The target, an effector-binding domain-containing protein (possibly just one domain of it): MDYEIKLLDLPAQPVLIMHAVLPVEKLPEFFGKAFGGVMAYLGEIGEAPTGMPFGAYYNLDMSALEIEAGFPVAHKLPDRGELLCKEIPAGKFVSTVHRGAYDTMVPAYEAMTEWAKTNHLEPSGVAYEYYLNDPSADPSIVAETEVRFPVKE

The starting design, a 77-residue minibinder: RRKYAEKFLSRLAKRLREEFPDDERIFLLFIHLAFVAEDGYFRIGDDVINLSEIEDEEELDELFDEVMERIKAYAKR

The predicted pose of the binder on its target:
Amino acid sequence: MDYEIKLLDLPAQPVLIMHAVLPVEKLPEFFGKAFGGVMAYLGEIGEAPTGMPFGAYYNLDMSALEIEAGFPVAHKLPDRGELLCKEIPAGKFVSTVHRGAYDTMVPAYEAMTEWAKTNHLEPSGVAYEYYLNDPSADPSIVAETEVRFPVKE
Amino acid sequence: RRKYAEKFLSRLAKRLREEFPDDERIFLLFIHLAFVAEDGYFRIGDDVINLSEIEDEEELDELFDEVMERIKAYAKR
């Protein structure tokens, strides 16, 4: 699979998210709660996200996955209940956009890891996924997902 | 209907933890399947699986066996 892999240099990005440690089978419920909660909060204050919904995956433990889900926002906002305003740190990110079914995403992760190694970059261990469209209601829609790996230094 | 989708995902997660406890590829496969299943649809390869159409335990068992067979084949590369 041929991926267009880029090294991005991005400023710090304010985000509004929910954080959880959960077994992976609870991900659908969590994403729904997080995305819905952020959109409700932003709607109440008359604002909109500045980018696409995303998930941040901090480990690979199926029994205790550390996950954050939410949206980029224009500026820092007060925390509200389970909604937290945090910041994705400024830095460099290995990035690609995957188009395809989810069982085809593993090669994208493998290609990004190999590309980072070849270019002497060390991923920090967090994976960001930005969900660029919504294929859930129509099986004919090809999912588009941007994956970003922050790199050390 | 959605209760069967949740039961399916819980059973699948348990089985994958038992059979593939440290397999990064299987982890990535499952989190992506679980992510899109909120509307009852998910994909494995060219197959689209609609969890919202499961109407009884027999259909759940049959689909689960089929999905497990596909995942085991995927794990062999």
């Amino acid at each position: 699979m041929d991926y267009e892999i880029k090294l991005l240099d991005l400023p710090a990005q304010p985000v509004l998210i929910m954080h959880a440690v959960l077994p992976v089978e609870k991900l659908p419920e969590f994403f729904g709660k997080a995305f819905g909660g952020v959109m409700a909060y932003l709607g109440e204050i008359g604002e909109a996200p500045t980018g696409m919904p995303f998930g941040a995956y901090y480990n690979l433990d199926m029994s205790a996955l550390e996950i954050e889900a939410g949206f980029p926002v224009a500026h820092k906002l007060p925390d509200r209940g389970e909604l937290l305003c945090k910041e994705i740190p400024a830095g460099k990110f290995v990035s690609t956009v995957h188009r395809g079914a989810y069982d085809t995403m593993v090669p994208a992760y493998e290609a990004m890891t190999e590309w980072a190694k070849t270019n002497h970059l060390e991923p920090s261990g967090v994976a960001y996924e930005y969900y660029l469209n919504d294929p859930s209601a129509d099986p004919s829609i090809v999912a588009e997902t941007e994956v970003r790996f922050p790199v050390k230094e | 209907r959605r209760k069967y989708a949740e039961k399916f995902l819980s059973r699948l997660a348990k089985r994958l933890r038992e059979e593939f406890p440290d397999d990064e590829r299987i982890f990535l496969l499952f989190i992506h399947l679980a992510f899109v299943a909120e509307d009852g649809y998910f994909r494995i390869g060219d197959d689209v699986i609609n969890l919202s159409e499961i109407e009884d335990e027999e259909e759940l068992d049959e689909l689960f066996d089929e999905v497990m067979e596909r995942i085991k084949a995927y794990a062999k590369r």

The site combined a hydrophobic patch on the target (Val24, Leu27, Pro28, Tyr57, Leu60, Met62, Leu65) with a stretch running from Tyr102 to Tyr109. Several acidic residues lay alongside, including Glu25, Asp103 and Glu129. The binder met this surface mainly with its second helix, helped by its first helix and its strands. All structures and binding outcomes here were computed, not measured, and may be mistaken.

Substitutions are always in the binder. Each variant was built on and compared with the reference, meaning the best design up to that point.

The Leu29Met/Ala34Val variant was predicted to bind far more strongly than the starting design, and became the reference. Both positions lay in the second helix. Ala34 had touched target Pro28, and the larger valine reached Leu27 too, plausibly filling the hydrophobic patch better. Leu29 had rested on target Asp103, whereas methionine only grazed Val106. Binder Arg25 also gained a salt bridge to target Glu110. Neither substitution was tested alone, so the credit belonged to the pair.

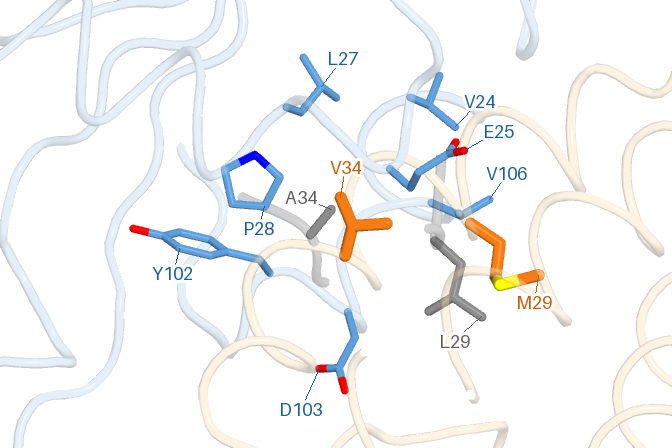
Leu29Met and Ala34Val, with old side chains in gray, new ones in orange and target residues, including Leu27, Pro28, Asp103 and Val106, in blue. Here and below, any dashes link polar atoms that lie close in one sampled model; the discussion ignores those that don't recur across predictions.

In the modelled complex, Phe42Asn/Tyr74Phe bound far less favorably than the reference. Phe42, in the first strand, had brushed target Asp103, while asparagine made no lasting contact. In the third helix, Phe74 sat more firmly on target Val106 than tyrosine had. The pose shifted, however, and binder Phe35 left target Leu27 and Pro28. Losing the ring at 42 may have disturbed the binder's own packing.

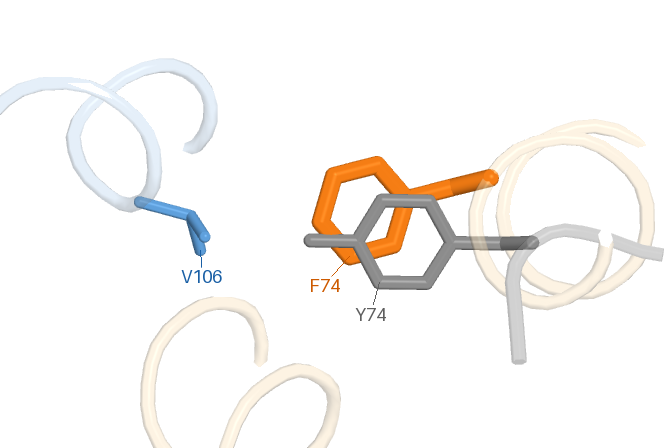
Tyr74Phe beside target Val106.

For Phe30Tyr/Val36Ile, the prediction was much weaker binding. In the second helix, Phe30 had lain against target Val24 and Met62, and Val36 against Tyr102 and Asp103. The variant could not be placed reliably on the target, so there were no new contacts to read. An added hydroxyl or a bulkier branch could each have spoiled a close fit.

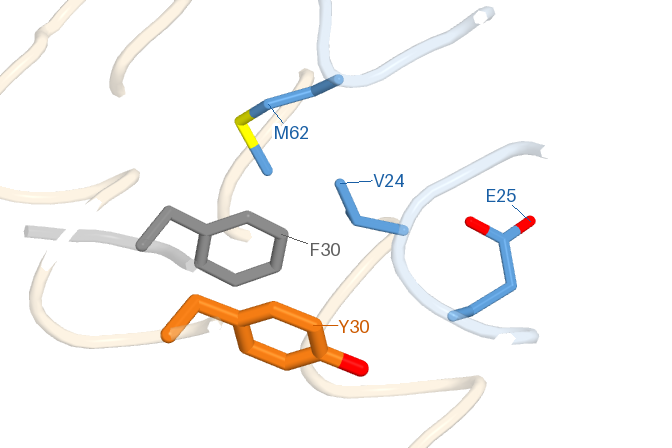
Phe30Tyr with target Val24, Glu25 and Met62.

With Glu24Arg, predicted binding improved, and the substitution was carried forward. This second-helix position kept its contact with target Leu60, and arginine added a hydrogen bond to Thr113. Binder Arg43 also formed a salt bridge with target Asp103. A long, positive side chain probably suited this acidic surface better than glutamate had.

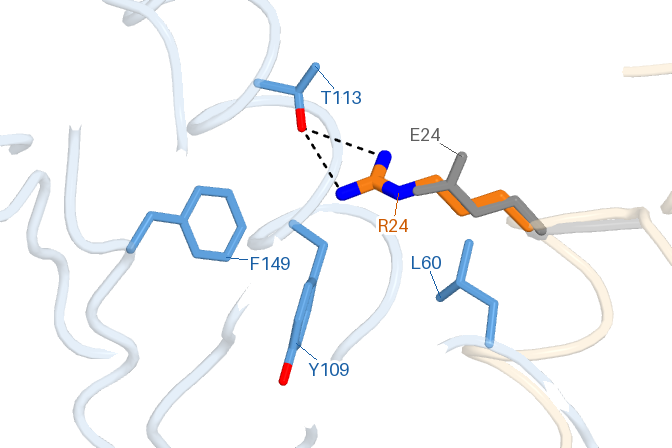
Glu24Arg with target Leu60, Tyr109, Thr113 and Phe149.

Ala13Lys/Ile44Val greatly weakened the computed interaction. Ala13, in the first helix, had only skimmed target Glu25, and Ile44, in the first strand, had no regular contact with the target. No trustworthy bound structure emerged, so this variant could not show which substitution was responsible.

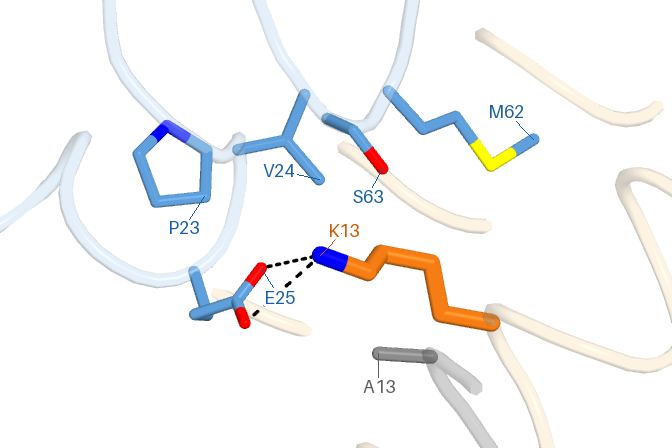
Ala13Lys near target Val24, Glu25, Met62 and Ser63.

Relative to the reference, Phe27Arg strongly disfavored complex formation in the model. From the second helix, Phe27 had nestled against target Leu60, Met62 and Leu65. Arginine kept Leu60 and Met62 but lost Leu65, and binder Arg24 lost its hydrogen bond to target Thr113. A charged group was probably a poor replacement for a ring in such greasy surroundings, even on an acidic target.

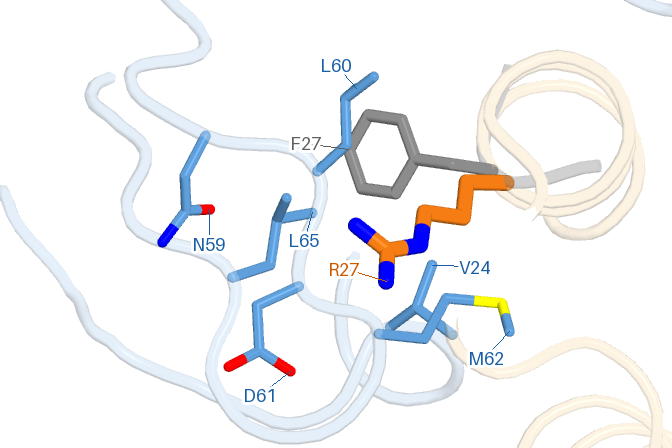
Phe27Arg among target Val24, Leu60, Met62 and Leu65.

The Ser10Lys/Gly45Glu variant was predicted to bind more strongly, and became the new reference. Position 10 lay in the first helix and position 45 in a loop, and neither held a persistent target contact before or after. The contacts did not explain the gain, though an effect on the binder's own fold was possible.

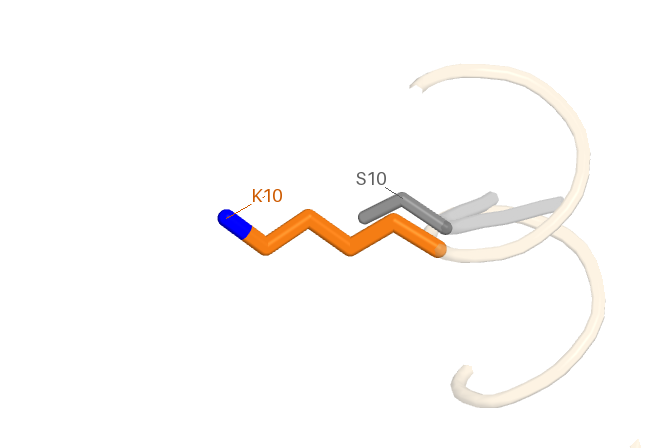
Ser10Lys, with no target residue close enough to be drawn.

In the modelled complex, Ile44Val on its own bound far less favorably. Neither side chain settled against the target, and the only difference noted was added packing of binder His32 on target Glu129. The missing methyl group may have mattered inside the binder. This substitution could have been enough to account for the earlier Ala13Lys/Ile44Val result.

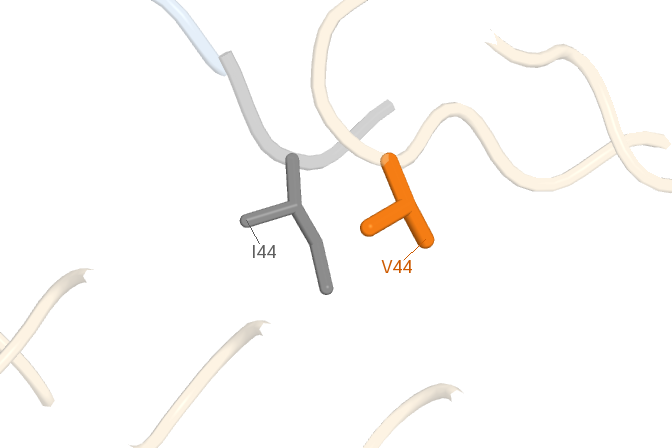
Ile44Val, with the old binder laid onto the new pose and no target residue near enough to show.

For Val36Ser/Asp39Phe, the calculation gave much weaker binding. Valine had covered target Tyr102 and Asp103, but serine merely brushed Tyr102. At the end of the same helix, Phe39 reached target Ser136, where aspartate had no stable contact. The binder moved, and its Arg17 lost both the salt bridge to target Glu25 and the hydrogen bond to the Met62 backbone. The new aromatic contact apparently did not compensate.

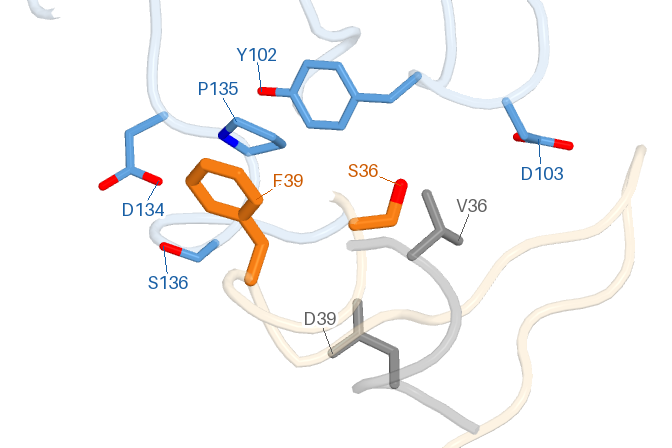
Val36Ser and Asp39Phe with target Tyr102, Asp103, Pro135 and Ser136.

With Glu38Phe, predicted binding deteriorated. Glu38, in the second helix, had leaned on target Pro28, whereas phenylalanine found no consistent partner. Binder Arg17 also lost its hydrogen bond to target Ser63. The ring seemed to add hydrophobic surface without burying it against the target.

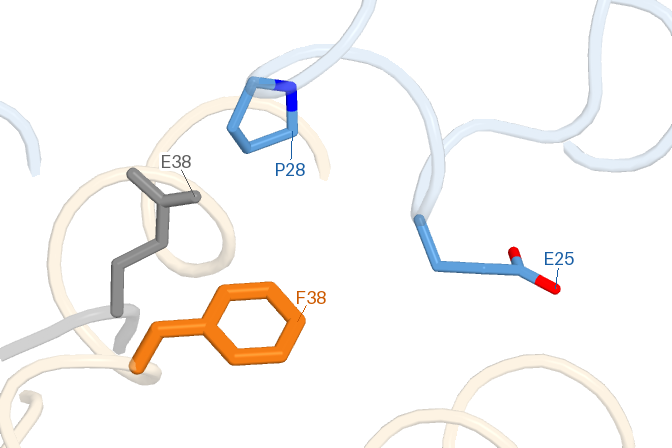
Glu38Phe near target Glu25 and Pro28.

Ala13Lys/Arg43Gln sharply weakened the computed interaction. Lys13 went beyond alanine's light touch, contacting target Met62 and forming a salt bridge with Glu25, but binder Arg17 lost its own bridge to that glutamate. In the first strand, Gln43 kept arginine's backbone hydrogen bond to target Asp103 and replaced the salt bridge with a neutral hydrogen bond. Lysine may simply have displaced Arg17 while glutamine gave up a useful charge pair, though the two effects were not separated.

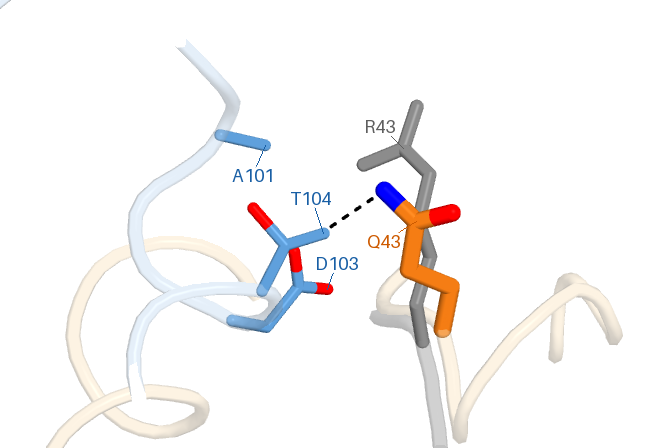
Arg43Gln with target Ala101, Asp103 and Thr104.

Relative to the reference, Ile31Leu/Asp39Phe was predicted to disfavor complex formation. Leucine met the same target residues as isoleucine (Val24, Leu27 and Tyr57), although nearby binder Val34 lost touch with Leu27. Phe39 only grazed target Ser136, little more than aspartate had managed. Either altered branching in the hydrophobic patch or an exposed ring could have been the cost.

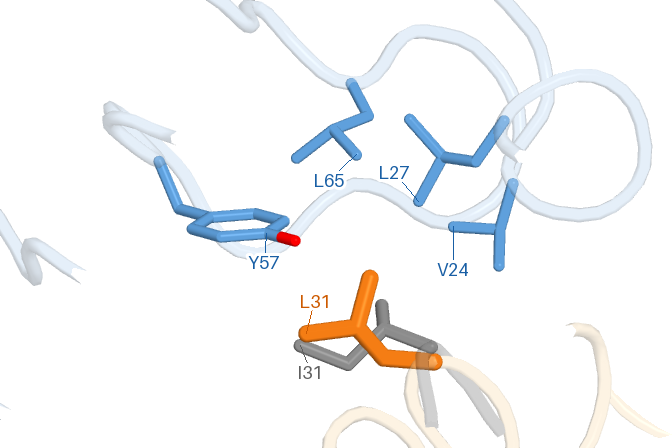
Ile31Leu among target Val24, Leu27, Tyr57 and Leu65.

The Met29Leu/Val36Ser variant was predicted to bind far less strongly. Restoring leucine at 29 traded a faint contact with target Val106 for packing on Asp103, while Ser36 barely reached Tyr102 and Asp103, which valine had covered. Binder Phe27 and Val34 also slipped off target Leu65 and Leu27, respectively. Serine was the common factor with Val36Ser/Asp39Phe, so this result said little about methionine itself.

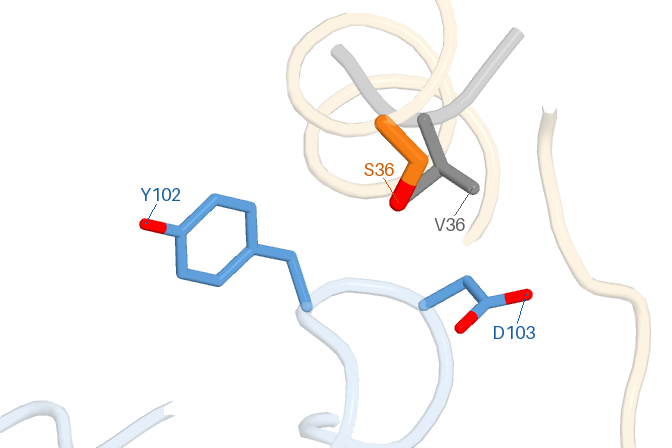
Val36Ser, from the Met29Leu/Val36Ser variant, beside target Tyr102 and Asp103.

In the modelled complex, Val36Ser alone bound far less favorably. Serine made a hydrogen bond to target Asp103 but gave up valine's packing on that residue and Tyr102, and binder Val34 lost target Val24. Nonpolar contact here was apparently worth more than the hydrogen bond, which fitted both earlier serine variants.

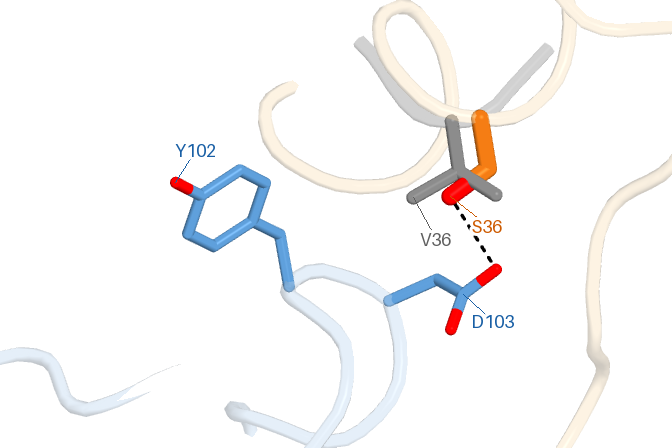
Val36Ser alone, beside target Tyr102 and Asp103.

For Leu28Met, binding was computed to be much weaker. Both side chains rested on target Tyr109 from the second helix, so the local contact did not explain the drop. Elsewhere, binder Arg17 and Arg24 lost their hydrogen bonds to target Ser63 and Thr113, and binder Val34 left target Leu27. The more flexible methionine may have seated the helix less precisely.

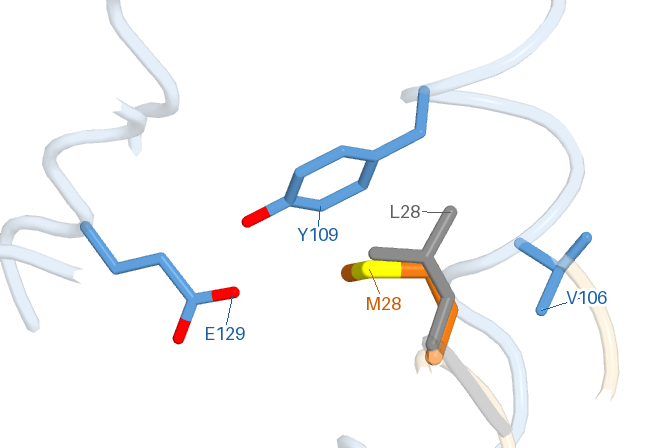
Leu28Met with target Val106, Tyr109 and Glu129.

With Ile31Tyr/Val34Met, predicted binding deteriorated greatly. Tyr31 kept target Leu27 and Tyr57 but exchanged Val24 for Leu65. Met34 kept target Val24 and Pro28 but exchanged Leu27 for Glu25. Binder Arg17 also came away from target Met62. Together, the larger side chains probably overfilled a patch that the compact, branched pair had fitted well.

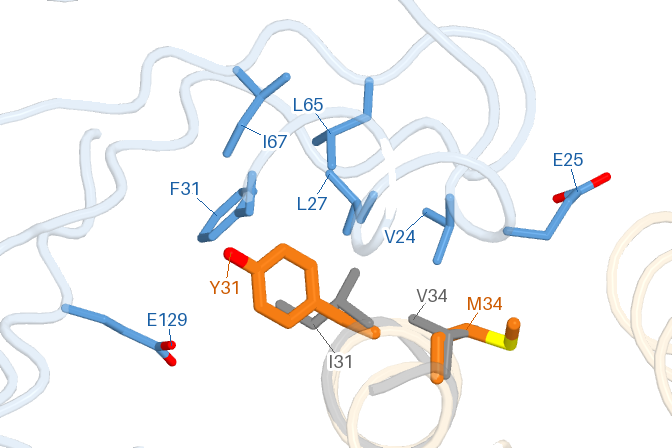
Ile31Tyr and Val34Met with target Val24, Glu25, Leu27, Phe31 and Leu65.

The best design overall carried Ser10Lys, Glu24Arg, Leu29Met, Ala34Val and Gly45Glu. It had a confidently modelled interface and was predicted to bind far better than the starting design.

Its sequence: RRKYAEKFLKRLAKRLREEFPDDRRIFLMFIHLVFVAEDGYFRIEDDVINLSEIEDEEELDELFDEVMERIKAYAKR

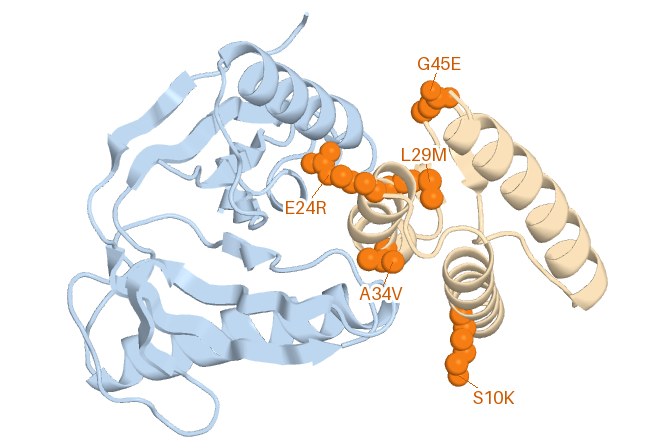
The final complex, with the target in pale blue, the binder in pale orange and side chains that differ from the start as orange spheres.

The predictions favored a closely fitted hydrophobic face on the binder's second helix. That meant aromatic Phe27 and Phe30 around target Met62, compact Ile31 and Val34 on Val24 and Leu27, Leu28 on Tyr109, and Val36 on Tyr102. The evidence was most direct for positions 27, 28 and 36, which were changed singly. Binder His32, hydrogen-bonded to target Glu129, and Phe35, on target Leu27, Pro28 and Phe31, completed the face but were never varied.

Around that face, the favored design placed arginines at binder positions 17, 25 and 43 to pair with target Glu25, Glu110 and Asp103, and at 24 to reach Thr113. It also kept Glu38 against target Pro28, and Ile44 despite its lack of target contact. The predictions argued against charge at 27, serine at 36, methionine at 28, phenylalanine at 38 and valine at 44. Less certainly, because they were only tested in pairs, they discouraged extra bulk at 31 and 34, lysine at 13 and phenylalanine at 39.